A nanobody against a response regulator domain, one step at a time

A tryptophan on a helix is the landmark of this binding site. It sits beside a leucine, a methionine and an arginine, so the patch offers oily and aromatic surface with charge close by. Loops on either side add polar groups and exposed backbone. The target is a response regulatory domain-containing protein from Pseudomonadota, of a family that typically relays signals through phosphorylation. The binder is a nanobody, whose three CDR loops do most of the touching. Every structure and binding effect below is a computed estimate, still awaiting an experiment.

Target: MTRATILVIEDDDASRQLVTYLLEAAGHRVLAAENGAVGVRIALAESPDIILCDLQMPVMNGYEVARSLRTSMLWRVVPLVAVTAFSMPGDREKALDVGFNDHLSKPITPETFVQQVEAFLGPPFNPPAEG
Starting nanobody: QVQLVESGGGSVQAGGSLRLSCAASGSTYSIRPTGWFRQAPGKEREGVAALWRNGGITYYANSVKGRFTVSLDNAKNTVYLQMNSLKPEDTALYYCAARLAGGRSSDDPDKNYYWGQGTQVTVSA

The predicted pose of the binder on its target:
């Protein structure tokens, strides 16, 4: 289908490489960032179609990434999906409050991961017309 | 390069409706997140509503939720703002704006928008 530009913000090298591999194998362009500050800079420069962001990271965590991006109205409509190992009490609500749209649990399941990410993209920019 | 042309403004009584259009032309890029902003005399420009694509995430300012609806016609590269139950405080110059897609980049995030010329909406009591 249509290639998307996907930004992956993840500080763990192995996780970042696995996610990148799966998404590139599916035909997407992947931009990778090792922390939130680098991730925000890349997002602003490259305008990704979706951002996958770990919540717990050094330098700038995922909650700070969301707050930074969601100050601009046109960024509020870009999917921002948390990729997280645990659901601490209140963490989902906190993530939604700062602007995350949903989450995907770690460890990722390679067999379903790409389909889960693609579901957030929905139809491409030019979807088929309905009859 | 992208050009944005707004239309559909005008004068209506309070409680009335208008539909604004923002047509994008002159580029091979797909429509990126597009939004409506408005500016009343003597006030700062404020964001009103935005979308990226049909069926995707939308944003509405609290002052317009439930009254305004943003939508996209991909075949025409046109974004619409349906404004219902209009109030005098909705009176403003309405602009559409879209983010750049892959062409020109800037270190200043607020300078990466293409802007239309604006269309006036006037709501009388």
């Amino acid at each position: 289908m249509t290639r998307a530009t996907i930004l992956v913000i993840e500080d763990d090298d192995a996780s970042r490489q696995l996610v990148t591999y799966l998404l590139e194998a599916a035909g997407h362009r992947v931009l990778a960032a090792e922390n939130g500050a680098v991730g925000v800079r890349i997002a602003l420069a490259e305008s990704p179609d979706i951002i996958l962001c770990d919540l717990q990271m050094p330098v700038m965590n995922g909650y700070e990434v969301a707050r930074s991006l969601r100050t601009s109205m046109l960024w509020r409509v870009v999917p921002l999906v948390a990729v997280t190992a645990f659901s601490m009490p209140g963490d989902r609500e906190k993530a939604l409050d700062v602007g995350f749209n949903d989450h995907l649990s770690k460890p990722i399941t390679p067999e379903t991961f790409v389909q889960q990410v693609e579901a957030f993209l929905g139809p491409p920019f030019n979807p088929p017309a309905e009859g | 390069q992208v050009q944005l042309v707004e239309s559909g403004g005008g004068s209506v009584q309070a409680g009335g409706s208008l539909r604004l259009s923002c047509a994008a032309s002159g580029s091979t890029y797909s429509i990126r997140p597009t939004g409506w902003f408005r500016q009343a005399p003597g006030k700062e420009r404020e964001g009103v509503a935005a979308l990226w694509r049909n069926g995707g995430i939308t944003y509405y300012a609290n002052s317009v939720k439930g009254r305004f609806t943003v939508s996209l016609d991909n075949a025409k590269n046109t974004v619409y703002l349906q404004m219902n139950s209009l109030k005098p405080e909705d009176t403003a110059l309405y602009y559409c704006a879209a983010r750049l897609a892959g062409g020109r980049s800037s270190d200043d995030p607020d300078k990466n928008y293409y802007w239309g010329q604006g269309t006036q909406v006037t709501v009388s009591a």

Numbering runs straight along each chain, not by an antibody scheme. The tryptophan is target W75, next to M73, L74 and R76. In the starting model, binder R99 (CDR3) hydrogen-bonds target S47 and lies against L74 and W75, while Y113 (CDR3) hydrogen-bonds S72. The starting nanobody is the first reference.

1. The first step makes P33→R/A98→L. P33, in CDR1, rests against target V77; A98, at the base of CDR3, only grazes L74. Predicted binding call: greatly weakened relative to the reference. The model finds no dependable placement for this variant, so there are no new contacts to read. A long, charged arginine is probably a poor replacement for a compact proline beside oily V77, though A98→L may share the blame. The reference stays as it was.

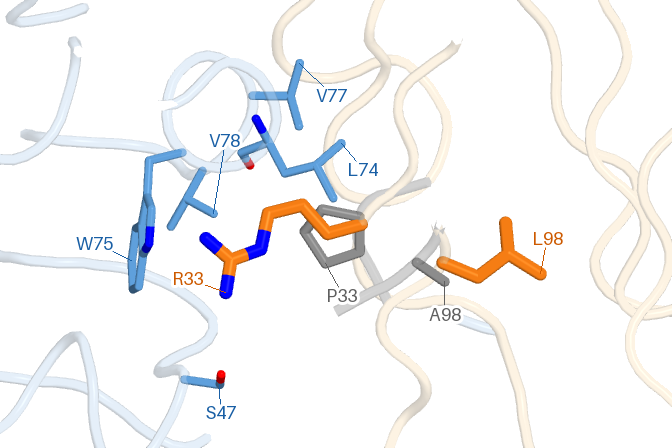
P33→R/A98→L laid onto the earlier pose, near target L74, W75 and V77, with the old side chains gray, the new ones orange and the target blue. In every panel, a dashed line is a polar contact in that particular model; the text follows the consensus of the predictions, so the two can differ.

2. Next comes R53→L/S105→L. R53, in CDR2, uses its side chain to hydrogen-bond the backbone of target L121 and P123; S105, in CDR3, has no steady contact. The pair likely makes a much looser binder than the reference, by the model's estimate. Again the docking is unreliable. Leucine cannot form arginine's hydrogen bonds, which may matter here, but S105→L is untested alone. Neither substitution is kept.

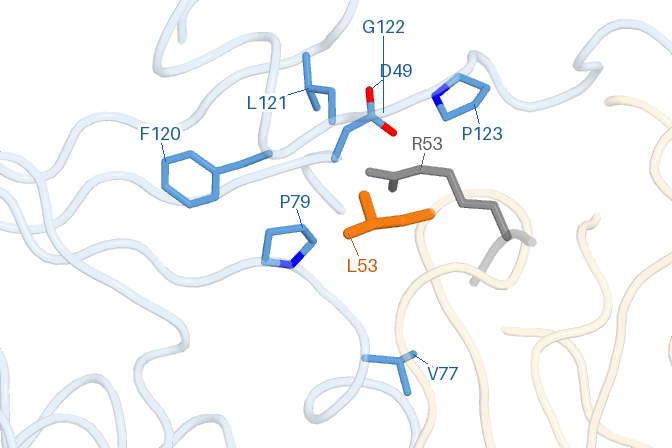
R53→L laid onto the earlier pose, near target L121, G122 and P123.

3. This step combines N54→S in CDR2 with R104→G/D107→L in CDR3. None of the three original residues holds a steady contact. Where these substitutions are made, predicted affinity slips. The nanobody shifts on the target: L107 now lies against A45, and framework R45 reaches M73, but A50 loses M73, W52 loses D49 and R53 loses its bond to L121. The new contacts perhaps fail to repay those lost. The starting nanobody remains the reference.

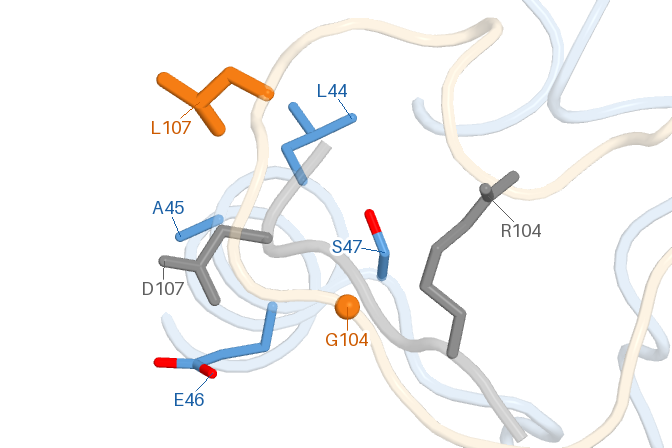
R104→G/D107→L, with the old binder laid onto the new pose, near target L44, A45 and E46.

4. Here the change is P33→A/N54→S/G55→S. P33 still rests on V77, while N54 and G55, both in CDR2, have no steady contact. Following these substitutions, the nanobody is predicted to bind the target more tightly. A33 now sits against L74. The S54 side chain hydrogen-bonds the backbone of L121 and meets P124, as R53 gives up its own bond to L121. W52 also gains V78, and P109 gains W75. Small polar serine seems to suit this stretch of exposed backbone, though the three changes are not separated. All three carry forward into the new reference.

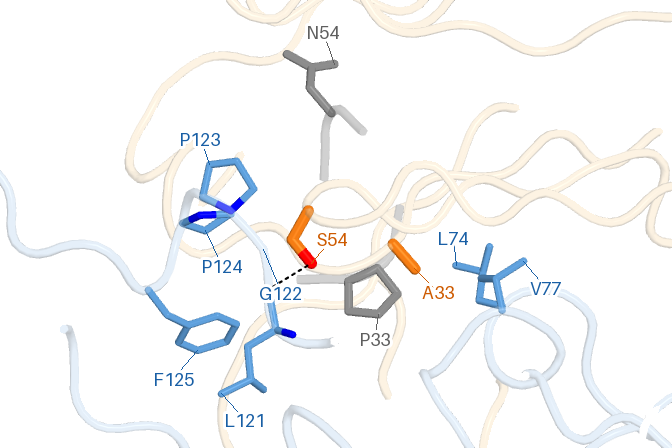
P33→A/N54→S, near target L74, L121 and P124.

5. Two CDR3 positions change in R99→F/P109→V. R99 hydrogen-bonds S47 and lies along W75; P109 touches L44, S72 and W75. For this variant, binding to the target probably deteriorates, and by a wide margin. No trustworthy pose emerges. A bulky, oily phenylalanine may fit badly where a charged side chain had reached polar S47, but P109→V could equally be responsible. The reference is unchanged.

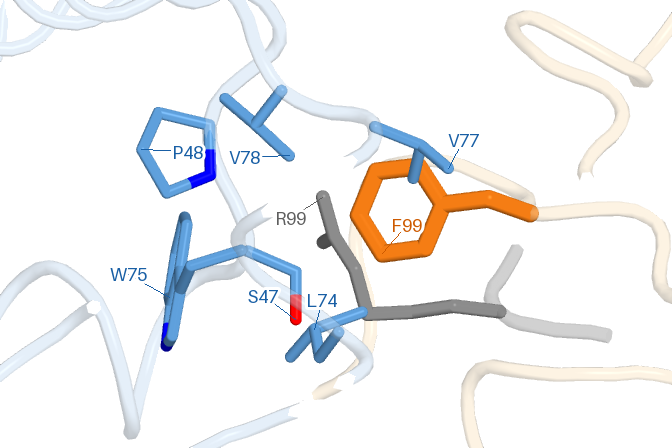
R99→F, near target S47, L74 and W75.

6. R99 is replaced again, now as A33→I/R99→I. A33 touches L74, and R99 holds S47 and W75 as before. Predicted binding call: far weaker than the reference. The model cannot settle on a placement. Isoleucine is much bulkier than alanine, so crowding at position 33 is one plausible cause, with the change at 99 another. Both are dropped.

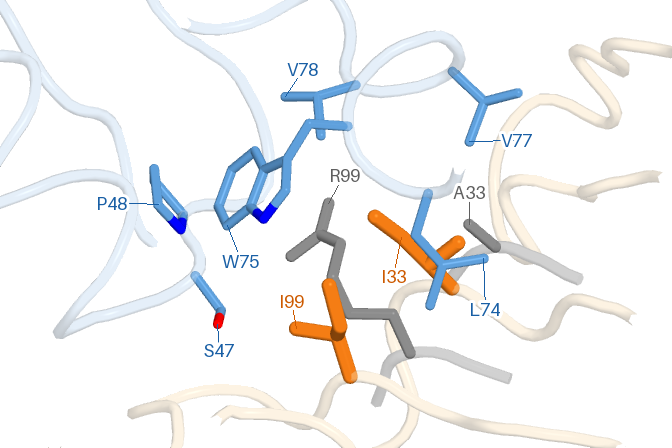
A33→I/R99→I, near target S47, L74 and W75.

7. The next pair is T34→P/R99→G. T34, in CDR1, makes only marginal contact with L74, while R99 keeps its role at S47 and W75. The combination likely makes a far looser binder, relative to the reference, in these predictions. Its pose is not reliable enough to interpret. Proline stiffens a backbone and may disturb CDR1, although removing the whole R99 side chain happens at the same time. The reference holds.

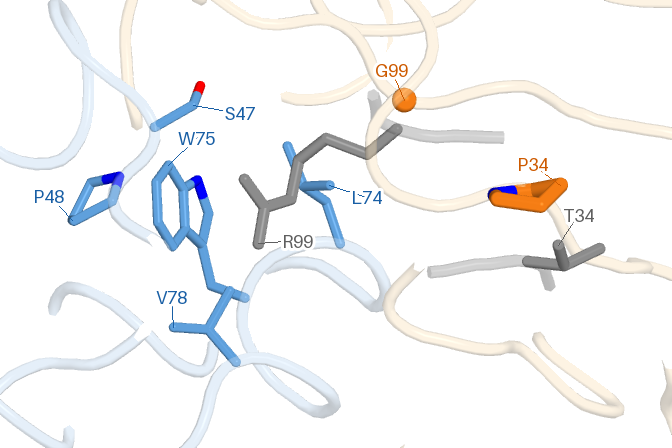
T34→P/R99→G, near target S47, L74 and W75.

8. This step is R32→K/G35→T/A50→V. R32, in CDR1, forms a salt bridge with D49 and touches F125. G35 skims L74, and A50, in CDR2, nestles against M73, L74 and V77. Where these three are made, predicted affinity slips badly. The modelled complex is no longer dependable. G35→T and A50→V both add bulk at close quarters, a likely source of strain, but the trio cannot be untangled. None is carried forward.

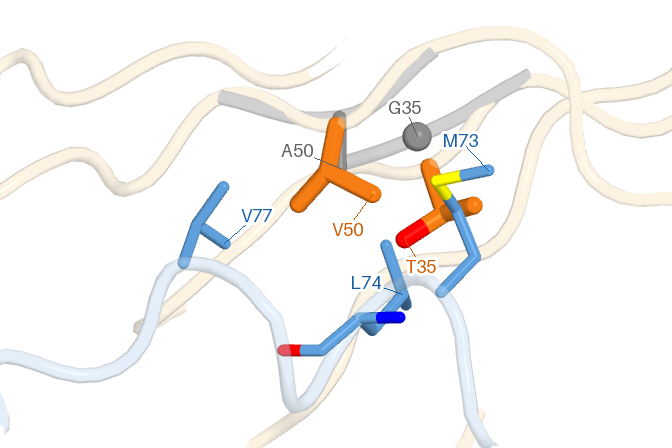
G35→T/A50→V laid onto the earlier pose, near target M73, L74 and V77.

9. Three CDR3 residues change in G102→P/G103→Y/Y113→W. G102 lies close to E46 and S47, and G103 pairs backbone to backbone with E46. Y113 hydrogen-bonds S72 and the backbone of L74, and leans on L74. Following the change, the nanobody is predicted to bind the target much less tightly. No stable arrangement is found. Replacing two flexible glycines probably disturbs the loop's shape, though Y113→W may contribute. The reference stays put.

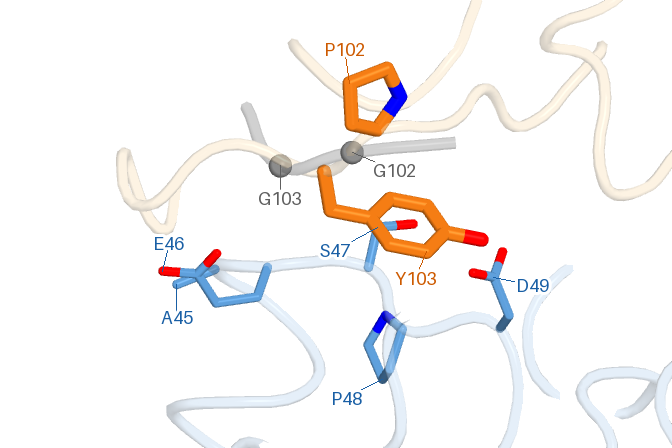
G102→P/G103→Y laid onto the earlier pose, near target E46 and S47.

10. Y113→W returns, now with R104→E. R104, in CDR3, only brushes A45; Y113 holds S72 and L74 as before. For this variant, binding probably deteriorates sharply. The model again offers no credible pose. Tryptophan is larger than tyrosine and may not fit the space beside L74, but R104→E also reverses a charge, so the cause stays open. Neither is kept.

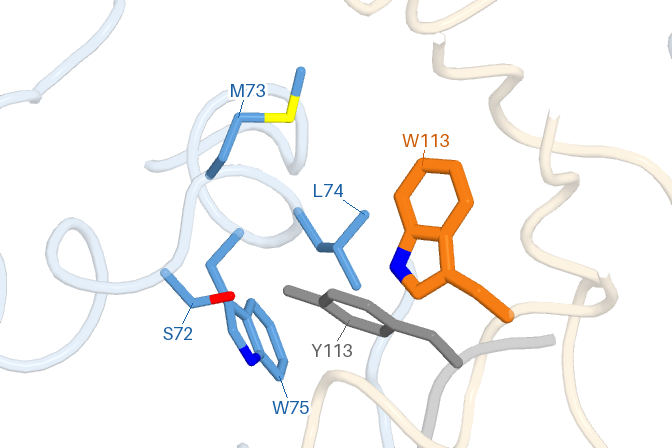
Y113→W, near target S72, L74 and W75.

11. R32→K is tried again, in R32→K/L100→F/G102→N. R32 bridges to D49 and touches F125. The backbone of L100, in CDR3, hydrogen-bonds S47, and G102 sits near E46 and S47. Predicted binding call: weakened relative to the reference. K32 keeps the salt bridge and now meets S47, F100 keeps its backbone bond, and N102 lies near A45 as well. These contacts do not explain the loss. The reference is retained.

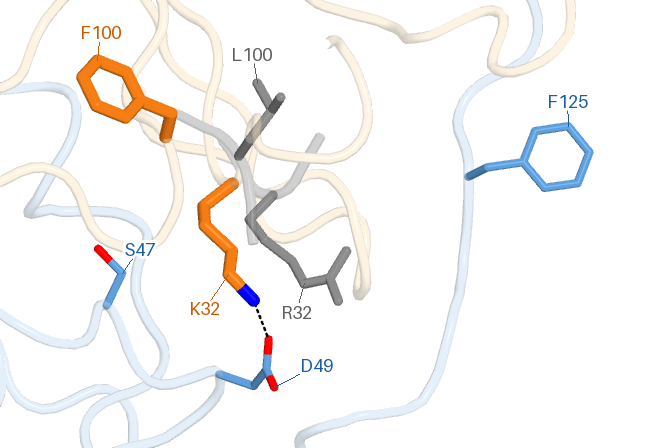
R32→K/L100→F, near target S47, D49 and F125.

12. Two lightly engaged residues change in T34→A/R104→G. T34 grazes L74, and R104 grazes A45. The pair likely makes a much looser binder than the reference, according to the model. It has no reliable pose, and such slight original contacts do not account for so large a drop. Both are set aside.

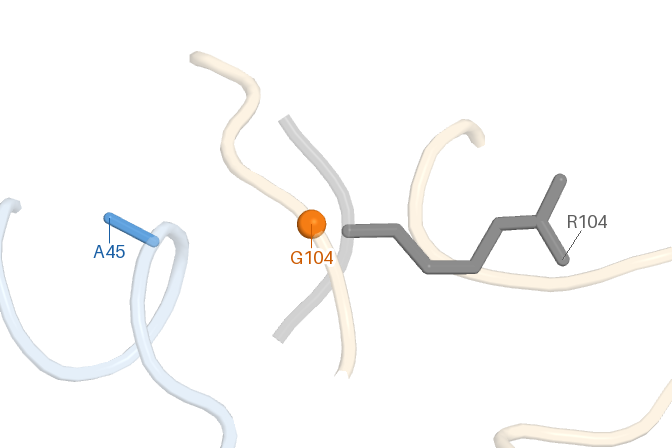
R104→G, near target A45.

13. This step is T34→S/Y59→R/D110→E. T34 has its slight contact with L74. Y59, in CDR2, lies over M73 and R76 and hydrogen-bonds R76. D110, in CDR3, hydrogen-bonds S72. Where these are made, predicted affinity slips steeply. The pose is lost to confident modelling. An arginine at 59 would place positive charge near the target's positive R76, a likely repulsion, though the other two changes are not excluded. The reference stands.

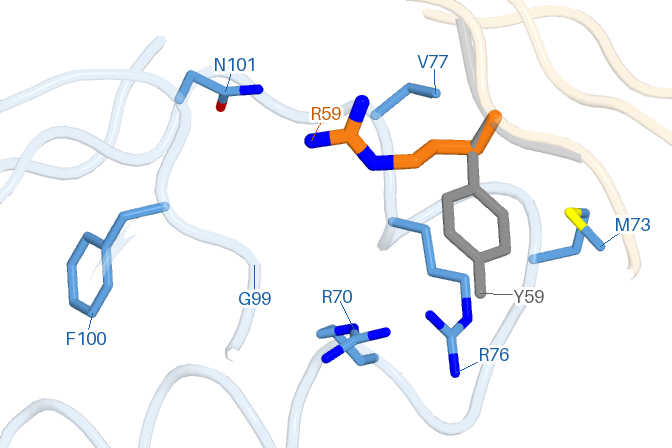
Y59→R laid onto the earlier pose, near target M73, R76 and V77.

14. R99→S/Y113→F trims two polar side chains. R99 bonds S47 and covers W75; Y113 bonds S72 and the backbone of L74. Following these substitutions, the nanobody is predicted to bind about as tightly as the reference. S99 is left with a faint touch on L74, while F113 rests on both L74 and W75. Preserved aromatic packing at 113 may offset the lost hydrogen bonds. With no gain, the reference does not change.

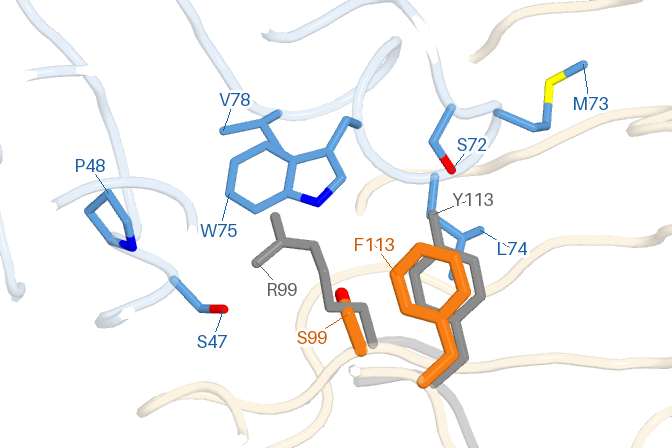
R99→S/Y113→F, near target S47, S72, L74 and W75.

15. W52→R/R104→G pairs CDR2 with CDR3. W52 spreads over D49, V77, V78 and P79; R104 only brushes A45. For this variant, binding to the target probably improves, and by a large step. The R52 side chain hydrogen-bonds the backbone of V77 while still lying on V77 and P79, and G104 pairs backbone to backbone with L44. Elsewhere, R99 gains the backbone of L74, S54 switches from L121 to a backbone pairing with F125, and A33 leaves L74. Arginine's mix of length and polarity plausibly suits this loop, but R104→G may help too. Both join the reference.

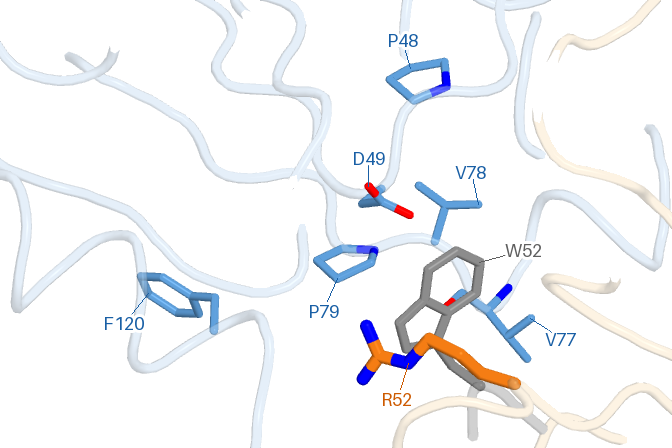
W52→R, near target V77, V78 and P79.

16. T34→A returns with a new partner, R53→W. T34 has only its slight contact with L74, and R53, since the pose changed, only skims F125. Predicted binding call: improved relative to the reference. A34 and W53 touch the target as lightly as their predecessors. G104 swaps its backbone partner from L44 to A45, and A50 lets go of V77. These contacts do not explain the gain. Both substitutions are carried forward.

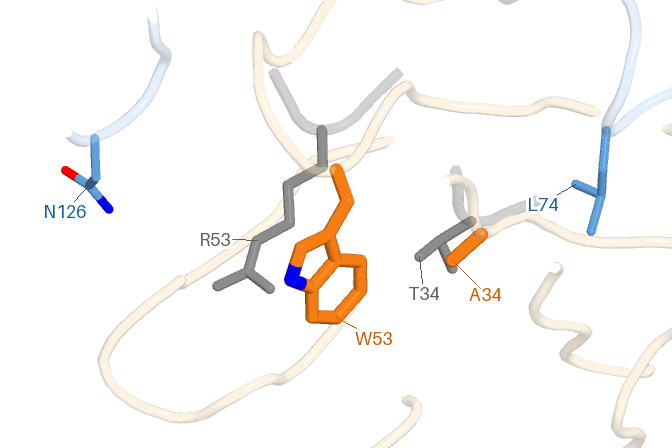
T34→A/R53→W, near target L74 and N126.

17. This step makes S55→Q/Y59→L/D107→P. S55 skims F125, Y59 lies on M73 and R76 with its hydrogen bond to R76, and D107 lightly meets L44. The trio likely makes a far looser binder than the reference, in the model's view. Q55 gains G122, but L59 touches R76 and V77 without M73 or the hydrogen bond; P107 changes little. F37 also loses M73. Leucine lacks tyrosine's ring and hydroxyl, a probable part of the loss. The reference survives intact.

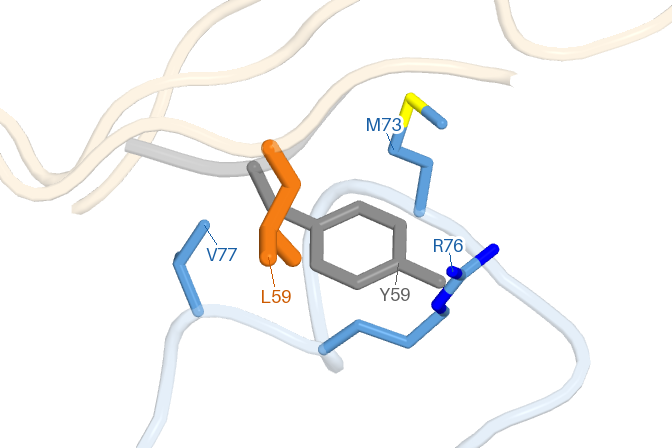
Y59→L, near target M73, R76 and V77.

The best design is therefore the one reached at step 16, carrying P33→A, T34→A, W52→R, R53→W, N54→S, G55→S and R104→G. It is predicted to bind far more tightly than the starting nanobody.

Final nanobody: QVQLVESGGGSVQAGGSLRLSCAASGSTYSIRAAGWFRQAPGKEREGVAALRWSSGITYYANSVKGRFTVSLDNAKNTVYLQMNSLKPEDTALYYCAARLAGGGSSDDPDKNYYWGQGTQVTVSA

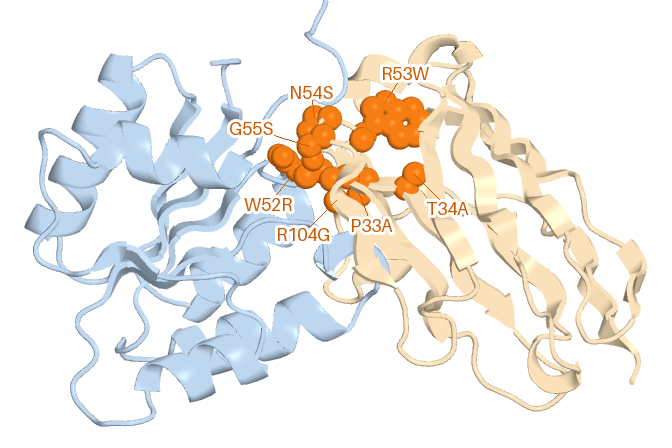
The whole final complex, with the target pale blue, the binder pale orange and the side chains that differ from the start shown as orange spheres.

What this target wants from a binder

Around target M73 to W75, the predictions favor small residues in the center and aromatic ones at the edges. Binder position 50 holds alanine, and position 33 appears in a gain as alanine but in large losses as arginine or isoleucine. Position 59 favors tyrosine, which covers M73 and bonds R76; arginine and leucine both appear in large losses. Position 113 seems to accept tyrosine or phenylalanine, while tryptophan fails in both of its combinations.

Charge and polarity matter at the neighboring loops. R32 pairs with target D49, and lysine, even with that bridge intact, never accompanies a gain. R52 suits the V77 to P79 loop. R99 reaches S47 and W75, yet serine there, alongside Y113→F, costs nothing overall, so it looks useful rather than essential. S54 works through side chain or backbone, depending on the pose.

In CDR3, glycines 102 to 104 let the backbone pair with target A45 and E46, so bulky or rigid replacements at 102 and 103 look risky. P109 and D110 complete the contact with L44 and S72, and are best left alone.

Context also counts. T34→A and R104→G sit in a large loss together, but each appears in a gain with another partner. Most changes were made in groups, so these are leanings to test singly, not settled rules.